Researcher: Which surface of the target does the binder cover?

Modeller: It covers several helices, a strand and the C-terminal tail of a bacterial gamma-glutamylcyclotransferase. Every structure and binding effect here is a prediction and may be mistaken.

Researcher: The target sequence is MKYFAYGSNMSVARLQERVPGAIPKGLFTLKGHSLKFHKVSNDGSGKCDCQFTGNCKDDVFGALFEIQEEDEAKLDRFEGYVHGYDKKTVTVSNCKDESFKAIMYFATKTDPSLQPYSWYMHHVIYGATEIGVPDDYLEFLRSVKCIDDPNTKREKRELAIYGSDTVDPIENL

The starting minibinder is QFFSRRELMERYRRSPAGRRLPREARRIFEELRRARGLPPDVVLAFLIRRGGNATIIVLLPRERSVRRFYIRPDGSFEEF

Predicted complex (target, then binder):
């Protein structure tokens, strides 16, 4: 089955910690939706939401994954299904005019005053860069105002996956 | 540090030739290059390894393009 991720789960490394069998299928677009950071979460921050607008000029870029049917229950648990997210089937397409039906999670509890934590945006930007979103979409993500997580242990734990087995030979220190 | 295609190309132009890779990263990159018939000027831009899986981003400087690969646990490569 197909899964469309538009937030922190665009990071292959992050998703595979919860769904080890997830296979990346690349960059896809969902029309008629707008990316927001207003989903209420238990940690006091805003998380990504893919808000339906019905406007054909509104696009959300994301990663498509192939997952096993038994992995849907793992995603439901991780996403907090029925506790701030619900799920629906959407049609997503790529630049090759290939289209697929995929499951997607969307927010049921929102607060537009919330801001994402910087470690959460790190996952979103990492995943977006990994799948190759357009440059102007990446600039939009970088412009999103975020706040520091007062729980520094959580921040360190969340970002640890990028420091252990990562190689970036072009990267300056 | 996260880079667009444009930013990766700029960093490549500034990087000295002959950058040394860690042994495991070099092994994976050489296997990918052979398995996919990549041209000799291909550059490893990014690799992250989690368990038996890896995500690899390479630059093709002459083509000014970026290619992305996933390594399955069985060692096969898939482009995404």
């Amino acid at each position: 089955m197909k899964y469309f991720a538009y937030g922190s789960n665009m990071s292959v490394a992050r998703l595979q910690e919860r769904v080890p069998g997830a296979i990346p299928k690349g960059l896809f677009t969902l029309k008629g939706h707008s990316l927001k950071f207003h989903k209420v979460s238990n940690d006091g921050s805003g998380k990504c939401d893919c808000q339906f607008t019905g406007n054909c000029k509104d696009d959300v870029f994301g990663a498509l994954f192939e997952i096993q049917e038994e992995d849907e229950a793992k995603l439901d648990r991780f996403e907090g299904y029925v506790h701030g997210y619900d799920k629906k089937t959407v049609t997503v397409s790529n630049c090759k005019d290939e289209s697929f039906k995929a499951i997607m999670y969307f927010a049921t509890k929102t607060d537009p005053s919330l801001q994402p934590y910087s470690w959460y945006m790190h996952h979103v930007i990492y995943g977006a860069t990994e799948i190759g979103v357009p440059d102007d979409y990446l600039e939009f993500l970088r412009s999103v105002k975020c706040i520091d997580d007062p729980n520094t242990k959580r921040e360190k734990r969340e970002l640890a996956i990028y420091g252990s087995d990562t190689v970036d030979p072009i990267e300056n220190l | 540090q996260f880079f667009s295609r444009r930013e990766l190309m700029e960093r490549y132009r500034r990087s000295p030739a002959g950058r040394r890779l860690p042994r495991e990263a070099r092994r994976i990159f050489e296997e990918l290059r052979r398995a996919r018939g990549l041209p000799p000027d291909v550059v490893l831009a990014f690799l992250i390894r989690r368990g038996g899986n890896a995500t690899i981003i390479v630059l093709l400087p002459r083509e000014r393009s970026v290619r992305r690969f996933y390594i399955r646990p069985d060692g096969s490569f898939e482009e995404f």

Binder Arg5 only grazes target Asp135. Is p.Arg5Glu a predicted upgrade for binding?

Modeller: Yes, a predicted upgrade, and it becomes the current lead. Glu5 merely brushes target Gly132, so its contacts don't explain the gain.

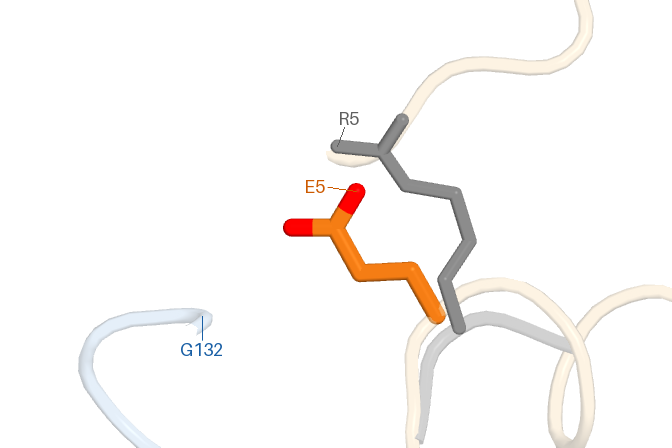
The p.Arg5Glu mutation near target Gly132, with the old side chain gray, the new one orange and target residues blue. In every panel, a dashed line is a polar contact in that particular model; the discussion ignores those that don't recur across predictions.

Researcher: Binder Phe2 rests on target His122, Ile125, Tyr126 and Thr129. Does p.Phe2Glu favour complex formation?

Modeller: Formation is predicted to be strongly disfavoured, with no reliable pose. This largely nonpolar patch probably resists burying a charge.

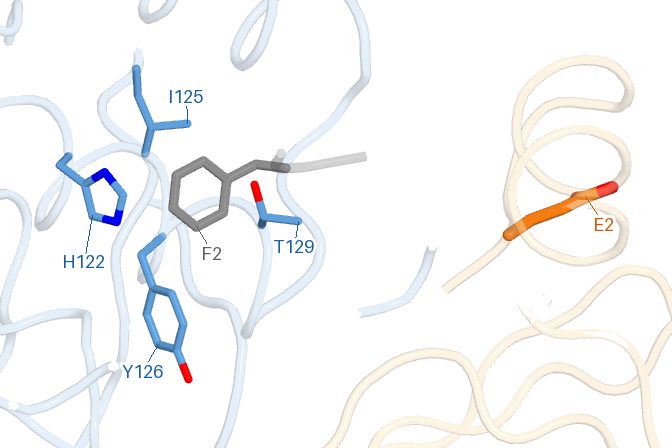
The p.Phe2Glu variant overlaid on the earlier pose, beside target His122, Ile125, Tyr126 and Thr129.

Researcher: Binder Phe46 contacts target Tyr126 and Thr166, and binder Glu78 pairs with target Lys25. Is p.Phe46Arg with p.Glu78Asn better, worse or a tie?

Modeller: Far better in the prediction, so both join the lead. Arg46 still lies on Tyr126, hydrogen-bonds to its backbone and to target Thr129, and forms a salt bridge with target Asp168. Asn78 bonds to the backbone of target Pro24. Arginine's long stem and charged tip may suit this mixed surface, but either mutation could be responsible.

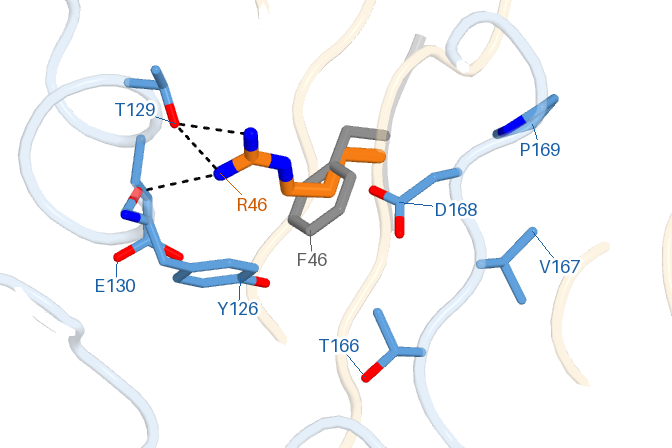
The p.Phe46Arg mutation among target Tyr126, Thr129 and Asp168.

Researcher: Binder Arg68 hydrogen-bonds to the backbone of target Glu130 and leans on target Ile131. Is p.Arg68Tyr an upgrade?

Modeller: No, a large predicted downgrade, without a dependable pose. Tyrosine probably cannot reproduce arginine's flexible reach to that backbone.

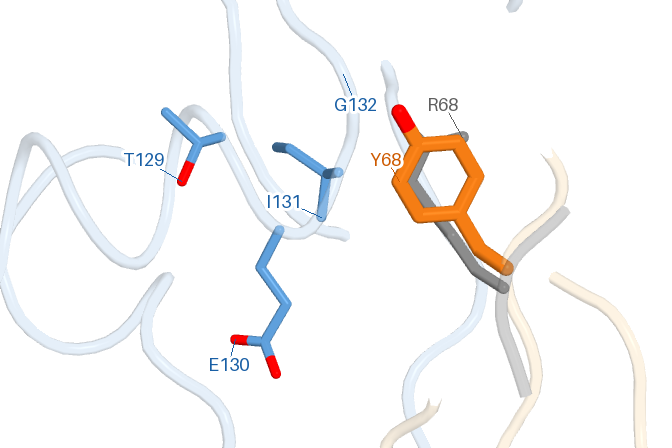
The p.Arg68Tyr mutation beside target Glu130 and Ile131.

Researcher: Binder Phe3 touches target Glu171, while binder Glu10 has no lasting partner. Do p.Phe3Leu and p.Glu10Arg favour the complex?

Modeller: Predicted formation is essentially unaffected, so the lead stands. Leu3 keeps the Glu171 contact and adds a backbone hydrogen bond, while Arg10 finds no partner. The ring at position 3 seems dispensable.

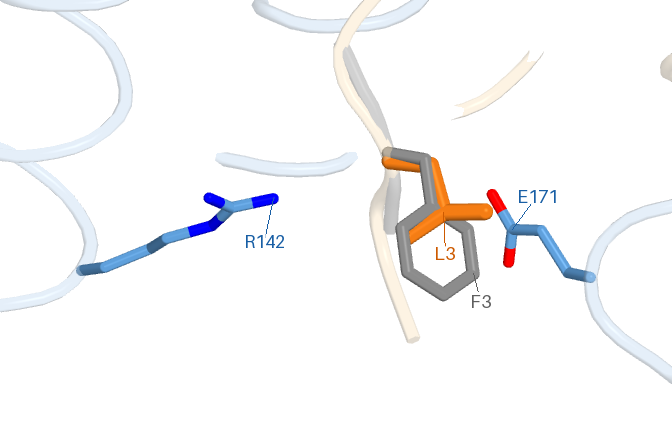
The p.Phe3Leu mutation near target Arg142 and Glu171.

Researcher: Binder Arg46 links target Tyr126, Thr129 and Asp168, and binder Tyr70 contacts target Pro24 and hydrogen-bonds to Gln16. How would you rate p.Arg46Tyr with p.Tyr70Phe?

Modeller: Far worse for predicted binding. Tyr46 only skims the target, without arginine's hydrogen bonds or salt bridge. Phe70 still packs but lacks the hydroxyl to bond with Gln16. Either polar loss could matter.

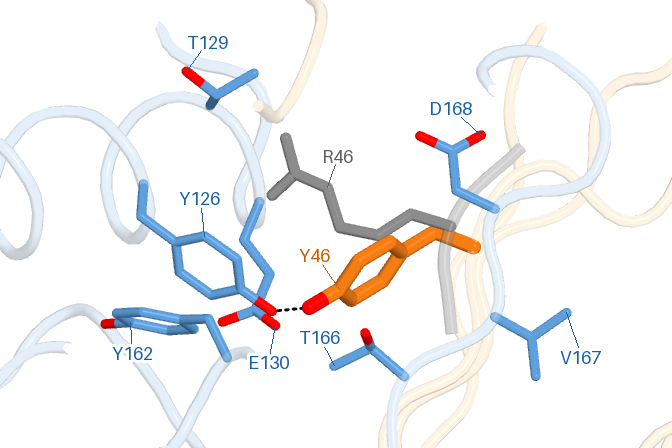
The p.Arg46Tyr mutation among target Tyr126, Thr129 and Asp168.

Researcher: Binder Phe2 covers the patch around target Tyr126, and binder Arg68 holds the backbone of target Glu130. Is p.Phe2Val with p.Arg68Ala an upgrade?

Modeller: No, a steep predicted downgrade, and no trustworthy pose emerges. Alanine cannot supply arginine's hydrogen bond, which may be explanation enough, so valine's own effect is unknown.

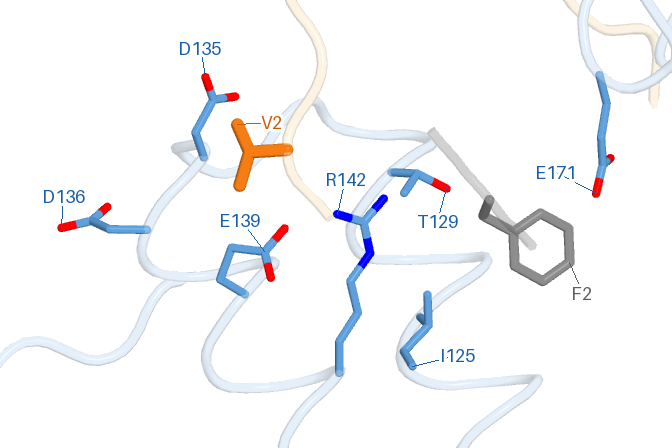
The p.Phe2Val variant overlaid on the earlier pose, near target Ile125, Thr129 and Arg142.

Researcher: Binder Phe3 touches target Glu171, and binder Leu47 pairs backbone to backbone with target Val167. Do p.Phe3Tyr and p.Leu47Ala favour formation?

Modeller: It is predicted to be disfavoured. Ala47 keeps the pairing, but Tyr3 leaves Glu171, and binder Leu8 loses target Ile170. A looser grip on the tail may be the cost.

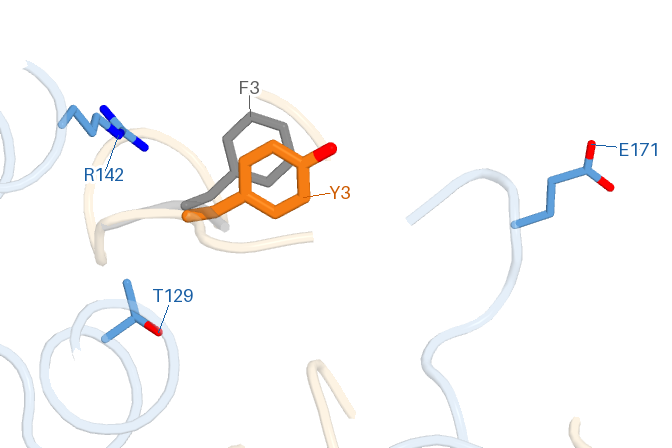
The p.Phe3Tyr mutation near target Thr129, Arg142 and Glu171.

Researcher: Besides covering its patch, binder Phe2 bonds through its backbone to target Arg142. Binder Ala17 has no regular contact. Better, worse or tie for p.Phe2Pro with p.Ala17Tyr?

Modeller: Better, as modelled, and both enter the lead. Pro2 keeps the same four packing partners and the Arg142 bond, while Tyr17 makes no persistent contact. Proline may stiffen the loop while staying nonpolar, though the credit cannot be divided.

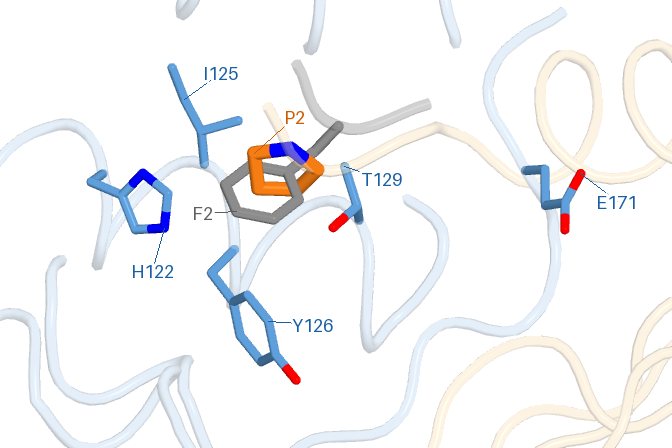
The p.Phe2Pro mutation against target His122, Ile125, Tyr126 and Thr129.

Researcher: Binder Arg11 now just brushes target Ile170, Glu171 and Leu173, and binder Asn53 grazes target Gln16 and Pro20. Is p.Arg11Asp with p.Asn53Trp an upgrade?

Modeller: No, predicted binding falls sharply. Asp11 settles on Ile170 and Trp53 on Gln16, but binder Leu21 and Leu44 lose target Pro169. An added negative charge may disturb the acidic tail, though the tryptophan could also be at fault.

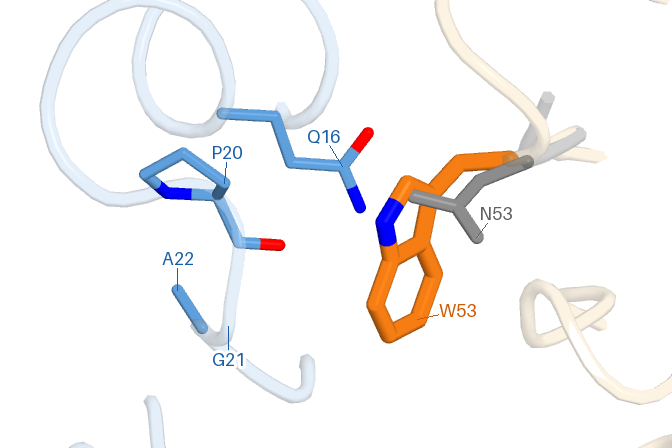
The p.Asn53Trp mutation beside target Gln16 and Pro20.

Researcher: Binder Gln1 has no stable contact, and binder Arg68 meets target Glu130 and Ile131. Do p.Gln1Arg and p.Arg68Glu favour the complex?

Modeller: The prediction heavily disfavours it and gives no reliable pose. Glutamate cannot donate arginine's hydrogen bond and may repel Glu130, although Arg1 could contribute.

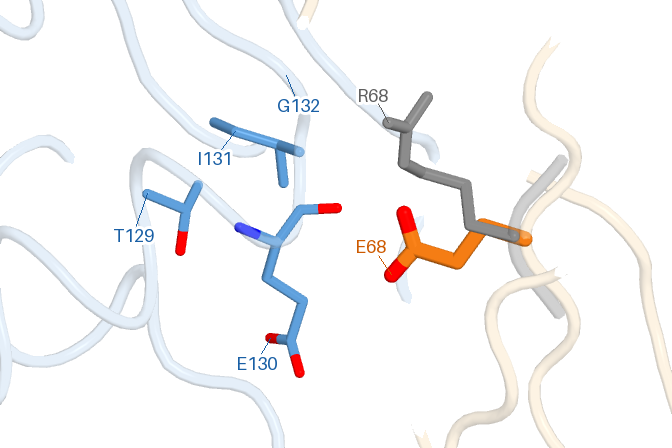
The p.Arg68Glu variant overlaid on the earlier pose, beside target Glu130 and Ile131.

Researcher: Binder Ala45 sits lightly against the target from Val167 to Ile170. How does p.Ala45Leu rate?

Modeller: Far worse in the model. Leu45 hardly engages the tail, and binder Arg49 loses its backbone pairing with target Asp165. The extra bulk probably nudges the tail out of place.

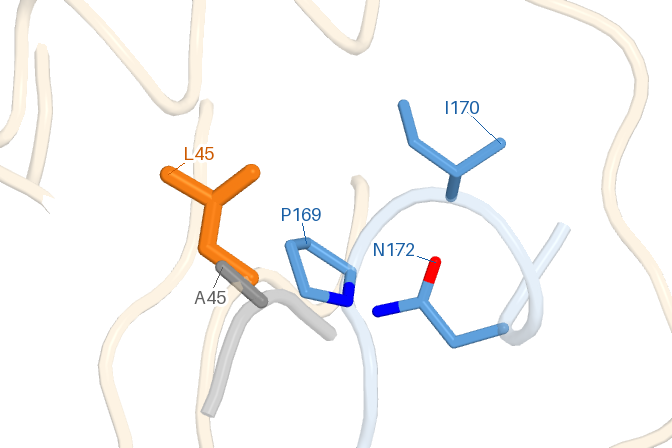
The p.Ala45Leu mutation near target Pro169, Ile170 and Asn172.

Researcher: Binder Leu8 contacts target Ile170, and binder Tyr70 lies on target Val12, Gln16 and Pro24. Is p.Leu8Pro with p.Tyr70Glu an upgrade?

Modeller: No, a major predicted downgrade, with no credible pose. Proline may break the binder's first helix, and glutamate replaces a packing ring with a charge. Either might suffice.

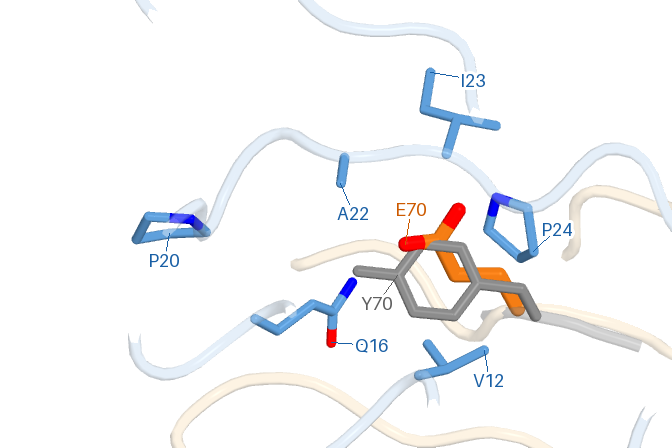
The p.Tyr70Glu variant overlaid on the earlier pose, near target Val12, Gln16 and Pro24.

Researcher: Binder Arg14 has no consistent partner, and binder Leu47 pairs with the backbone of target Val167. Do p.Arg14Met and p.Leu47Ile favour formation?

Modeller: They are predicted to disfavour it. Met14 stays unengaged, while Ile47 touches Val167 without the backbone bond. Binder Leu8 and Ala25 also lose tail contacts, suggesting the tail sits less snugly.

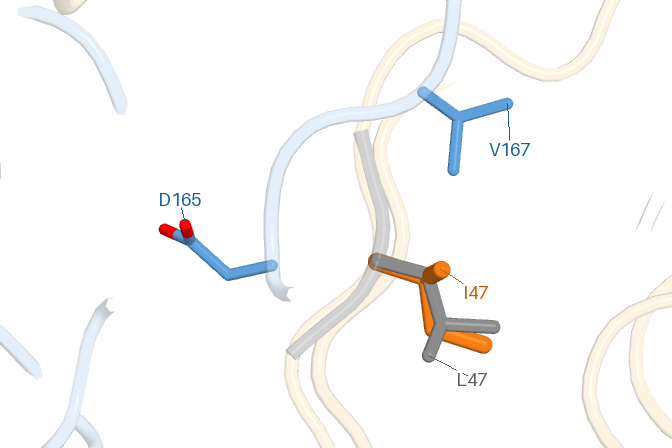
The p.Leu47Ile mutation beside target Asp165 and Val167.

Researcher: Binder Pro2 occupies the patch around target His122, and binder Arg11 skims the target's tail. Where does p.Pro2His with p.Arg11Gln land?

Modeller: Far worse for expected binding. Yet His2 keeps proline's contacts and adds a hydrogen bond to His122, and Gln11 rests on target Ile170. The contacts don't account for the drop.

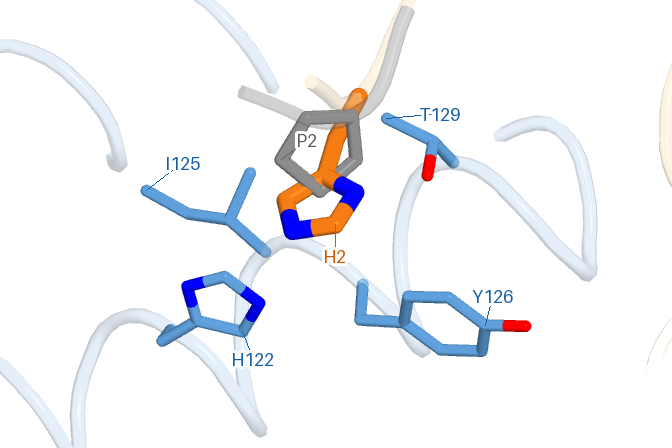
The p.Pro2His mutation against target His122, Ile125, Tyr126 and Thr129.

Researcher: Binder Arg6 forms a salt bridge with target Asp135, and binder Val43 grazes target Ile170. Is p.Arg6Lys with p.Val43Tyr an upgrade?

Modeller: No, a predicted downgrade. Lys6 touches Asp135 without the bridge. Tyr43 reaches target Glu171 and Asn172, while binder Arg19, Leu21 and Pro22 lose tail contacts. Either the missing bridge or a shifted tail could explain it.

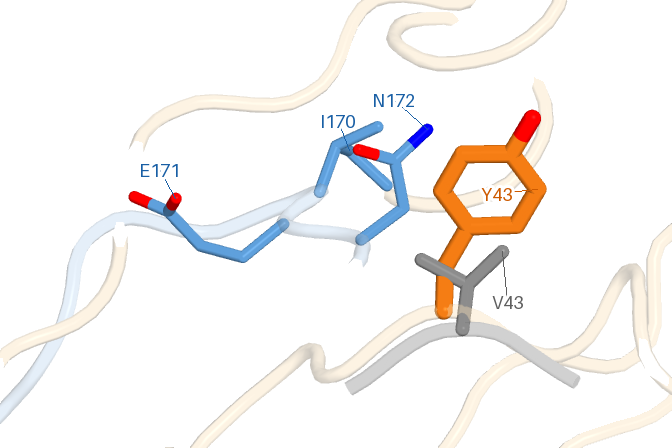
The p.Val43Tyr mutation near target Ile170, Glu171 and Asn172.

Researcher: Binder Pro2 sits on the patch around target Tyr126, and binder Glu7 forms a salt bridge with target Arg142. Do p.Pro2Glu and p.Glu7Asp favour the complex?

Modeller: Formation is strongly disfavoured in the prediction. Neither new residue keeps a lasting contact. Charge again seems unsuited to the patch, and aspartate may be too short to reach Arg142.

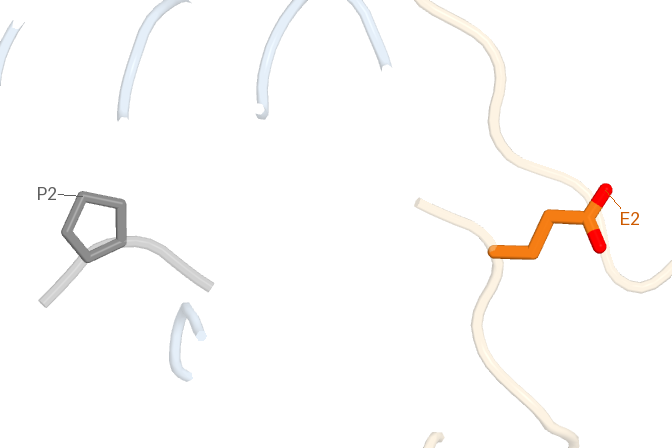
The p.Pro2Glu mutation with the old binder overlaid on the new pose, and no target residue close enough to draw.

Researcher: Which design is best overall?

Modeller: The current lead, carrying p.Phe2Pro, p.Arg5Glu, p.Ala17Tyr, p.Phe46Arg and p.Glu78Asn. It is predicted to bind far better than the starting design, with a confidently modelled interface.

Its sequence is QPFSERELMERYRRSPYGRRLPREARRIFEELRRARGLPPDVVLARLIRRGGNATIIVLLPRERSVRRFYIRPDGSFNEF

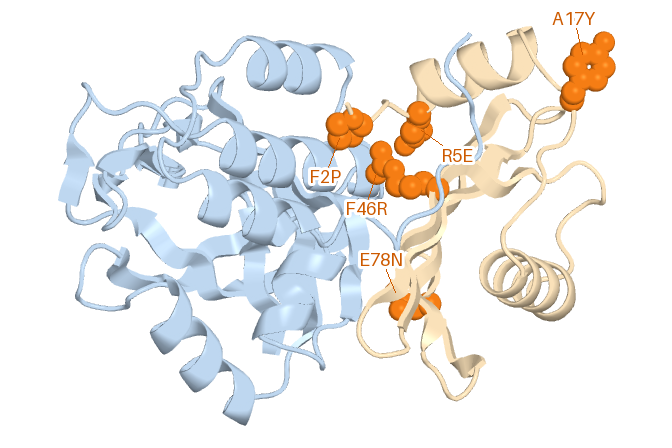
The final complex, with the target pale blue, the binder pale orange and the changed side chains as orange spheres.

Researcher: What does this target want from a binder?

Modeller: The predictions favour a nonpolar ring, proline or phenylalanine, at binder position 2, against target His122, Ile125, Tyr126 and Thr129. They favour arginine at 68 for the backbone of target Glu130, and a small residue at 45 beside the tail.

Evidence from paired mutations is less certain. It supports binder Arg46 at target Tyr126 and Thr129, Tyr70 at target Gln16, and salt bridges from binder Arg6 and Glu7 to target Asp135 and Arg142. It also supports keeping binder Arg11, although its contacts are light. The target's tail seems to need backbone pairing with binder Leu47 and Arg49, plus nonpolar cover from binder Leu8, Leu21 and Leu44.

The predictions argue against a negative charge at position 2, replacing Arg68, and bulk that displaces the tail.